# Shaping a minibinder for Ehrlichia CyaY

The target is the iron donor protein CyaY from Ehrlichia, or possibly one domain of it. Its binding site is mostly a surface of beta strands, bordered by loops and a few helical residues.

Target sequence: MSNSLCISDFQSLSYNLLNTLTEMIDKVDIDGVLECENYDGVVKISDSQGNVYVINKHEPSMQIWIASPISGSVRFSYDESSNTWISDKNDELFDFLRSEIRILFDIVI

Starting binder, 73 residues: SKLEEERRQATLLLQAAVWNRLKALGTDDVEEARRFARGVVKDYGFALTLEEADRIADEVVEEYKRFRAARAQ

Computed backbone of the complex, before any changes:
């Protein structure tokens, strides 16, 4: 089931995704309990308790890969029909992160 | 270069994956970390070698030991 997405579309969509995540976290992390870094296609989110997320683009597969302290390795592909990033378990990426970030950090994005 | 970027991104992902594995299991066992890291490299399908996976796992184990020691105080 191939995506009609070309690599340049993927690069644009993934860039926007990673920047949007960073902006959302910076806006809502009022108490500054998270460290959020965004550089060279990688977003890293961490706290002082040793919880670590790494979210990066994987160009060969045109996917977003997440290393989660709760869910482990999760991979998302862009679904053009819904204009959202969808995992192999049919989770939408923002819903996935929103749920976990609330559980781990008591932050609503 | 494209390959250097892919290797850096793979390294960061692997570091986080190993860290999360050690934390979830509550262990600093280097053999468990290496076994897990090698599995991730195979699944990730990129230029990192199994030797590099072992080196990264060893480094993460040392970081994790320091983290646990600091929190034990």
């Amino acid at each position: 089931m191939s995506n009609s997405l070309c690599i340049s579309d993927f690069q644009s969509l993934s860039y926007n995704l990673l920047n949007t995540l960073t902006e959302m976290i910076d806006k809502v992390d009022i108490d500054g309990v998270l460290e959020c870094e965004n550089y060279d296609g990688v977003v890293k989110i961490s706290d002082s308790q040793g919880n670590v997320y790494v979210i990066n683009k994987h160009e060969p597969s045109m996917q977003i890969w997440i290393a989660s302290p709760i869910s482990g390795s999760v991979r998302f592909s862009y679904d053009e029909s819904s204009n959202t990033w969808i995992s192999d378990k049919n989770d939408e990426l923002f819903d996935f992160l929103r749920s976990e970030i609330r559980i781990l950090f008591d932050i609503v994005i | 270069s494209k390959l250097e970027e892919e290797r850096r991104q793979a390294t960061l992902l692997l570091q986080a994956a190993v860290w999360n594995r050690l934390k979830a299991l509550g262990t600093d066992d280097v053999e468990e970390a290496r076994r897990f890291a090698r599995g991730v490299v195979k699944d990730y399908g990129f230029a990192l070698t199994l030797e590099e996976a072992d080196r990264i796992a060893d480094e993460v184990v040392e970081e994790y030991k320091r983290f646990r020691a600091a929190r034990a105080q």

Nothing here is measured: every structure and every change in binding is a computed prediction. Each design is built from and compared with the reference, the best design so far. Residues belong to the binder unless marked as the target's.

## Helix 2

Problem: Should we expect D43H to leave binding intact, or change it?

Solution: Change it, much for the worse, the model predicts. D43 only grazes target W65 and R75, yet with histidine the binder cannot be placed reliably. Such faint contacts do not explain the loss.

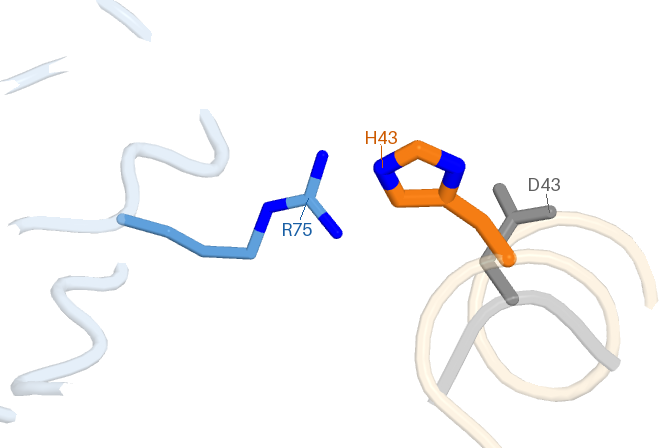
D43H beside target R75, with the old side chain gray, the new one orange and the target blue. Each close-up shows one of several predicted models, with close polar atoms joined by dashes; some don't hold up in repeat predictions, and the text doesn't count them.

Problem: Is Y44W worth synthesizing if we want tighter binding?

Solution: Likely so, since predicted binding improves. Tyrosine rests against target H58 and W65, whereas tryptophan lies against target W65, S73 and R75. Its broader ring probably covers these strands better. Y44W joins the reference.

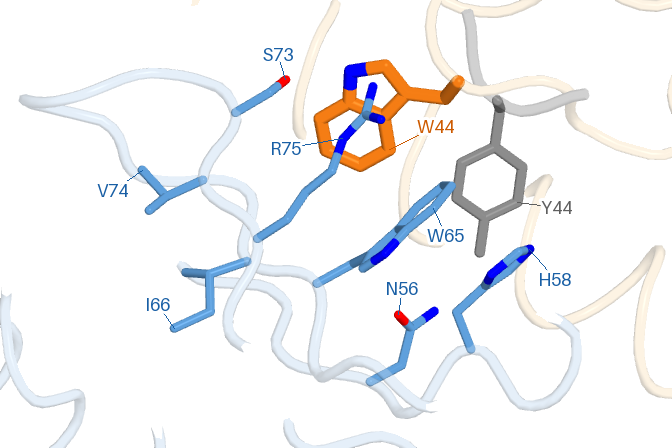
Y44W among target H58, W65, S73 and R75.

## Helix 1 and its flanking contacts

Problem: Does A16Y compromise binding?

Solution: Yes, predicted binding weakens. Alanine sits against target V54; tyrosine also reaches target V52 and hydrogen bonds to target K44. However, R8, Q9 and L13 each lose a contact, suggesting that the bulky ring displaces helix 1.

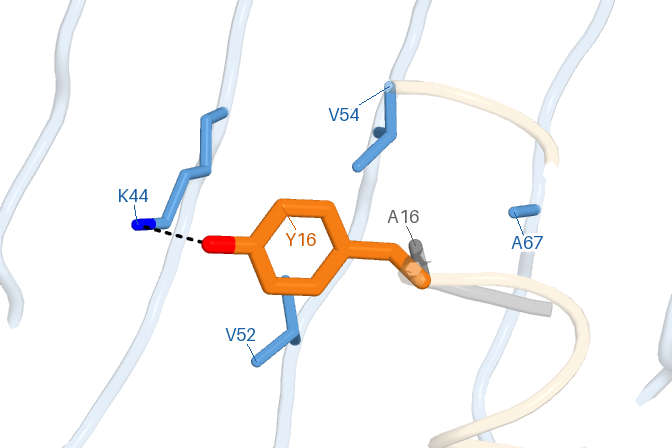
A16Y near target K44, V52 and V54.

Problem: Does a design with Q9E, L12A and W44Y bind more tightly than the reference?

Solution: No, modelled binding is far weaker. Glutamate cannot donate Q9's hydrogen bond to the target's D40 backbone, and alanine mostly loses L12's contact with target V42. Tyrosine keeps tryptophan's partners but undoes an earlier improvement. Their shares of the loss cannot be separated.

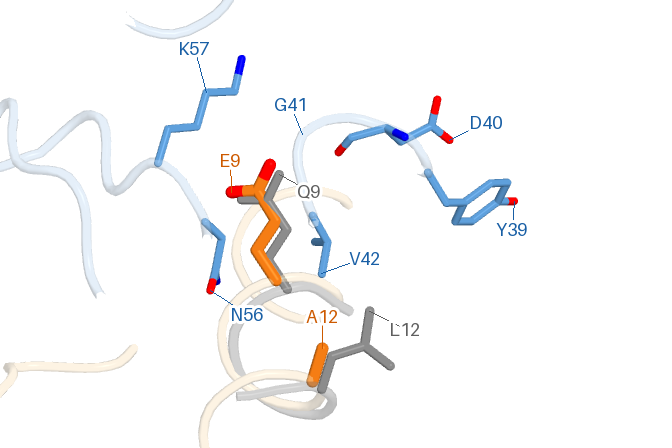
Q9E and L12A near target D40, V42 and N56.

Problem: How do W19S, K23T and R71H alter the interaction?

Solution: It is predicted to diminish sharply, with no dependable bound arrangement. In the reference, W19 hydrogen bonds to the target's G50 backbone, K23 leans on that glycine, and R71 on helix 3 bonds to target S48 and Q49. The shorter replacements may collectively release this loop.

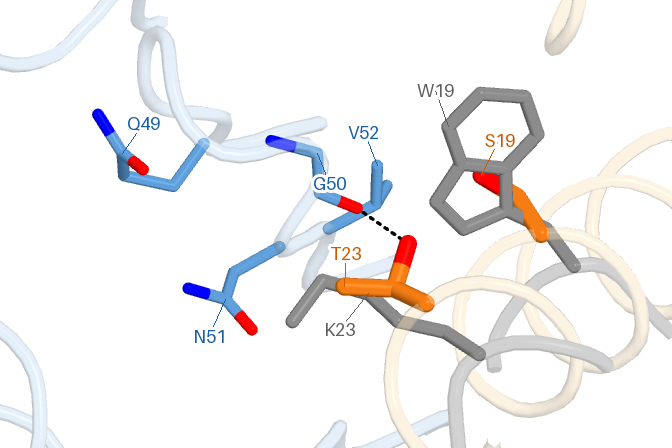
K23T and W19S beside target Q49, G50 and V52.

Problem: Does K23Q retain, exceed or fall short of the reference's binding?

Solution: It falls far short in the prediction. Glutamine keeps lysine's contact with target G50 and adds a hydrogen bond to its backbone. Meanwhile, L13 leaves target V54 and W19 leaves target V52, and this lost packing may outweigh the new bond.

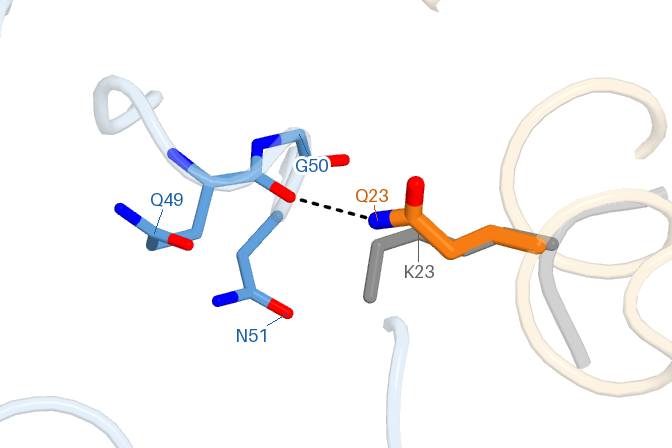
K23Q beside target Q49, G50 and N51.

Problem: Will N20Q leave binding as it is, or change it?

Solution: Expect a large change for the worse. N20 hydrogen bonds to the target's V52 backbone and touches target P69; with glutamine, no convincing complex emerges. The same amide, one carbon farther out, probably no longer fits.

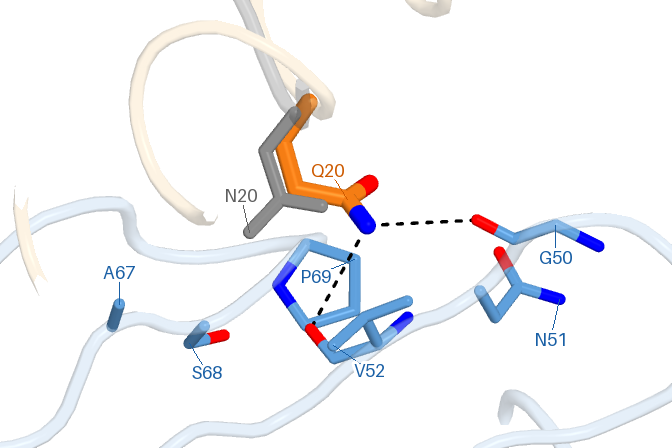
N20Q near target V52 and P69.

Problem: Is a design combining L13I, D43I and F67I worth making?

Solution: No, predicted binding is far worse, and the binder's placement becomes uncertain. In the reference, L13 nestles against target V54, W65 and A67, D43 now forms a salt bridge with target R75, and F67 covers target Q49 and G50. Any of these mutations could be responsible.

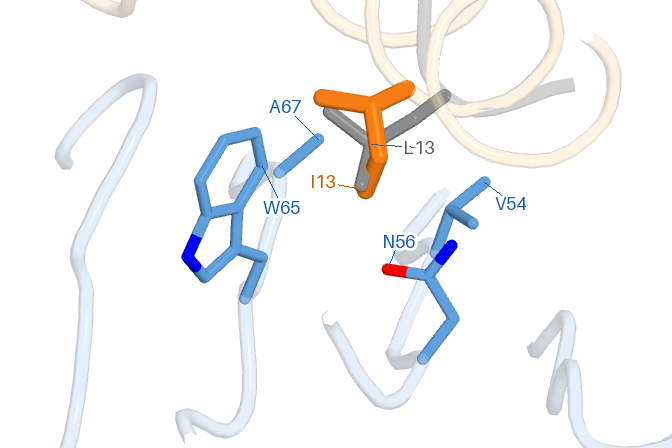
L13I among target V54, W65 and A67.

Problem: Does D43W compromise binding?

Solution: Yes, severely, according to the model, which finds no trustworthy fit. Tryptophan cannot replace the salt bridge to target R75. Since histidine also fares badly, before that bridge appears, this helix 2 position may disfavor rings or need its negative charge.

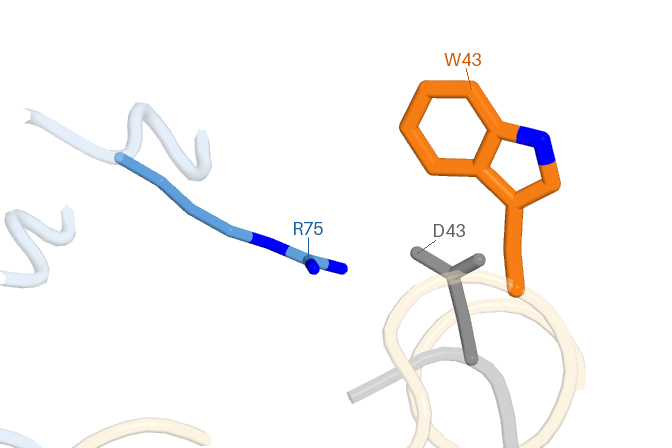
D43W beside target R75.

## Across the target's strands

Problem: Does the L13F design bind more tightly than the reference?

Solution: Yes, far more tightly in the prediction. Phenylalanine keeps leucine's contacts with target W65 and A67, and trades target V54 for target N56 and I66. A flat aromatic ring plausibly fills this largely hydrophobic patch better. L13F is carried forward.

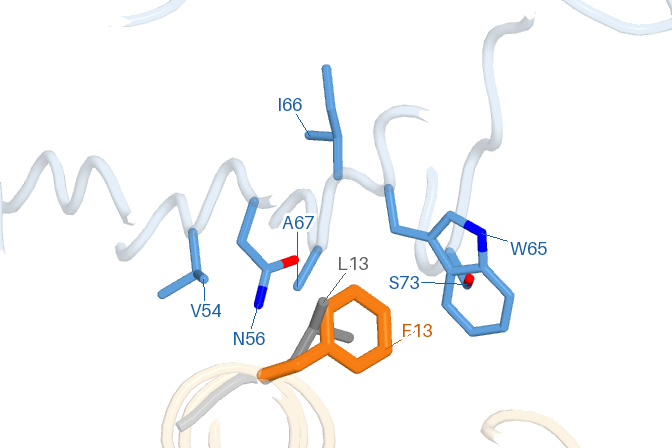
L13F among target V54, N56, W65, I66 and A67.

Problem: What do Q9F, W44H and F67H do to the interaction?

Solution: The computed interaction is greatly diminished. F9 lies along target N56, K57, H58 and W65 but loses glutamine's hydrogen bonds. H44 offers target W65 a smaller ring, and H67 only brushes the target loop that F67 covered. All three may contribute.

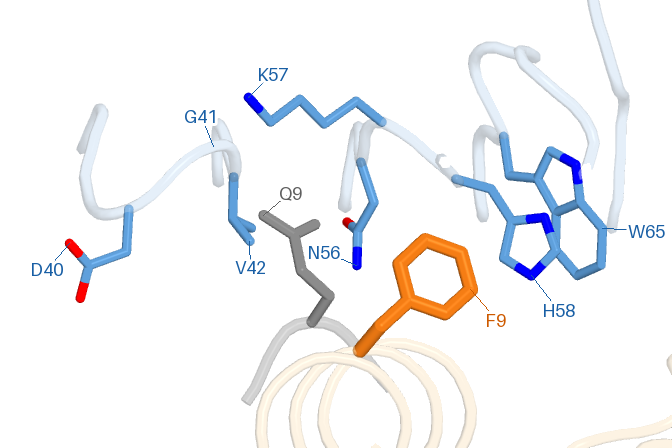
Q9F near target N56, K57, H58 and W65.

Problem: Does L12V match, exceed or fall short of the reference?

Solution: It roughly matches it in predicted binding. Valine preserves leucine's contact with target V42 and also meets target V54, so a smaller hydrophobic side chain seems sufficient. The reference keeps L12.

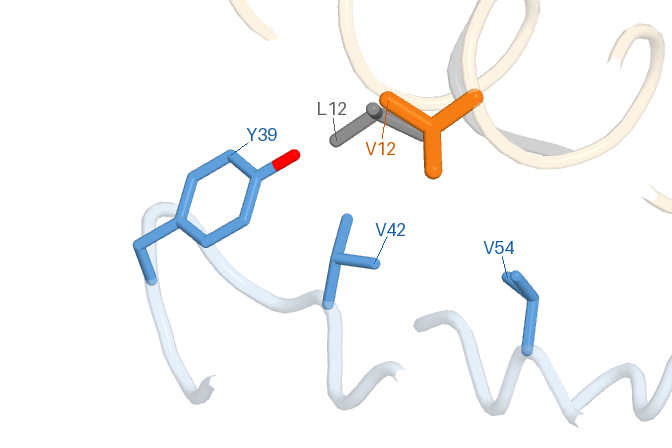
L12V beside target Y39, V42 and V54.

Problem: Should Q9G, L12E and W44E together leave binding intact, or change it?

Solution: The predicted change is for the worse. Glycine loses Q9's side-chain contacts, E12 places a charge against the target's hydrophobic V42, and E44 replaces the ring beside target W65. A new salt bridge from E44 to target R75 apparently cannot compensate.

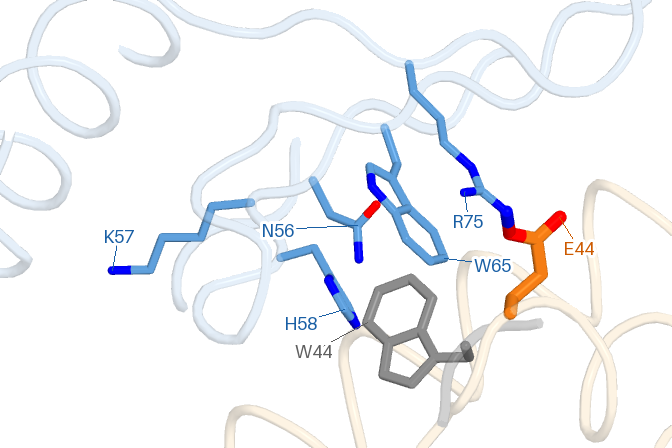
W44E near target H58, W65 and R75.

Problem: Is Q9G alone worth synthesizing for tighter binding?

Solution: Probably not; modelled binding is about unchanged, and Q9 stays. Side-chain hydrogen bonds to target G41, N56 and K57 vanish, while the backbone bond to target N56 survives. The previous loss therefore probably involves L12E, W44E or both.

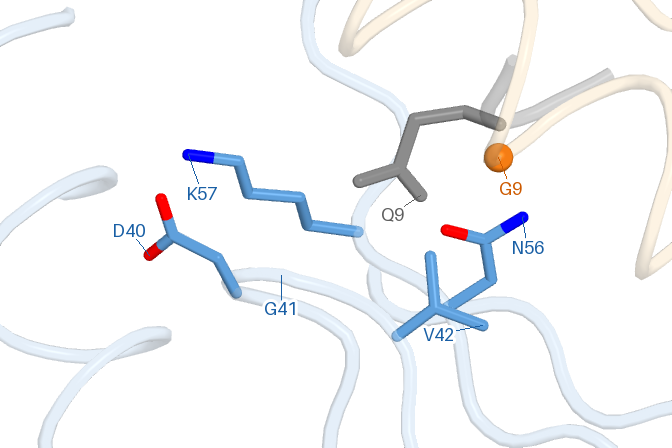
Q9G near target G41, V42, N56 and K57.

Problem: Does F13S compromise binding?

Solution: Yes, predicted binding drops steeply. Phenylalanine presses against target N56, W65, I66 and A67, whereas small, polar serine scarcely reaches the surface. This supports the idea that the patch needs filling.

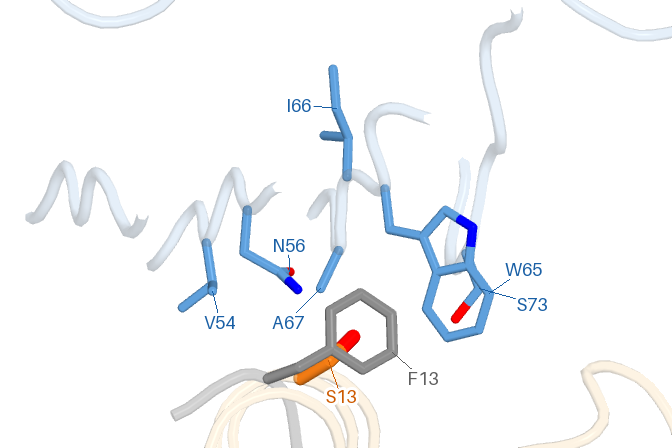
F13S among target N56, W65, I66 and A67.

Problem: With A17L, V40M and F46M, does the design bind more tightly than the reference?

Solution: Yes, it is predicted to. Alanine only skims target A67, while leucine settles against target A67 and S73. M40 on helix 2 and M46 in a loop gain faint contacts with target S73 and W65, respectively. Added hydrophobic coverage may explain the gain, though no mutation is tested alone. All three enter the reference.

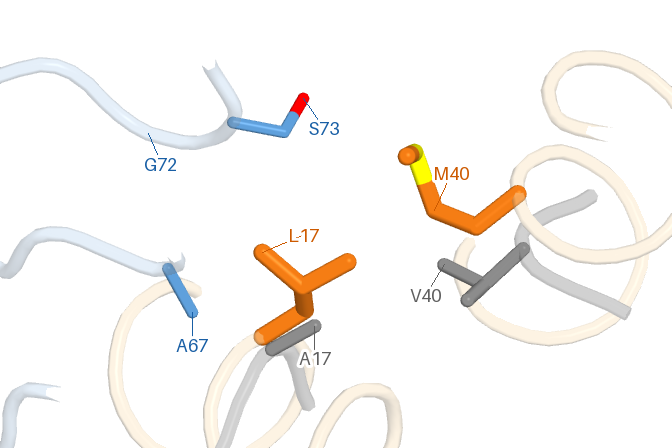
A17L and V40M near target A67, G72 and S73.

Problem: How do E6F, F13Y and N20F alter the interaction?

Solution: It weakens greatly in the model. Position 6 shifts from target P60 to target E59, and Y13 adds hydrogen bonds to target I66 and S73. F20 gains packing but forfeits the bond to the target's V52 backbone. That loss would fit the N20Q result, but the other mutations may also matter.

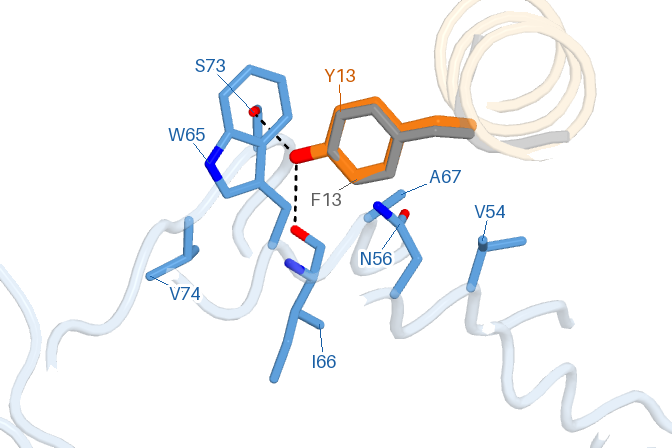
F13Y among target W65, I66, A67 and S73.

## The whole interface

The best design carries L13F, A17L, V40M, Y44W and F46M. It is predicted to bind far better than the start, with a confidently modelled interface.

Final sequence: SKLEEERRQATLFLQALVWNRLKALGTDDVEEARRFARGMVKDWGMALTLEEADRIADEVVEEYKRFRAARAQ

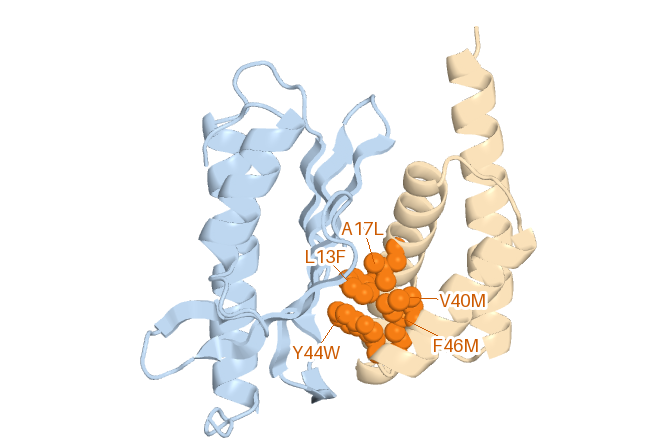
The final complex, with the target pale blue, the binder pale orange and side chains that differ from the start as orange spheres.

The predictions favor hydrophobic coverage of the target's strands: phenylalanine at binder position 13 over target W65, I66 and A67, and tryptophan at 44 beside target W65 and R75. L17, M40 and M46 are favored as a group. Position 12 accepts leucine or valine, and Q9's side chain appears dispensable.

Around that center, they favor asparagine at 20 for the target's V52 backbone, lysine at 23 and aspartate at 43. W19, F67 and R71 seem worth keeping along the target's S48 to G50 loop, although they are changed only in combinations. They argue against a bulky ring at 16 or 43, a small polar residue at 13 and a longer amide at 20, and against trading established packing for an extra hydrogen bond.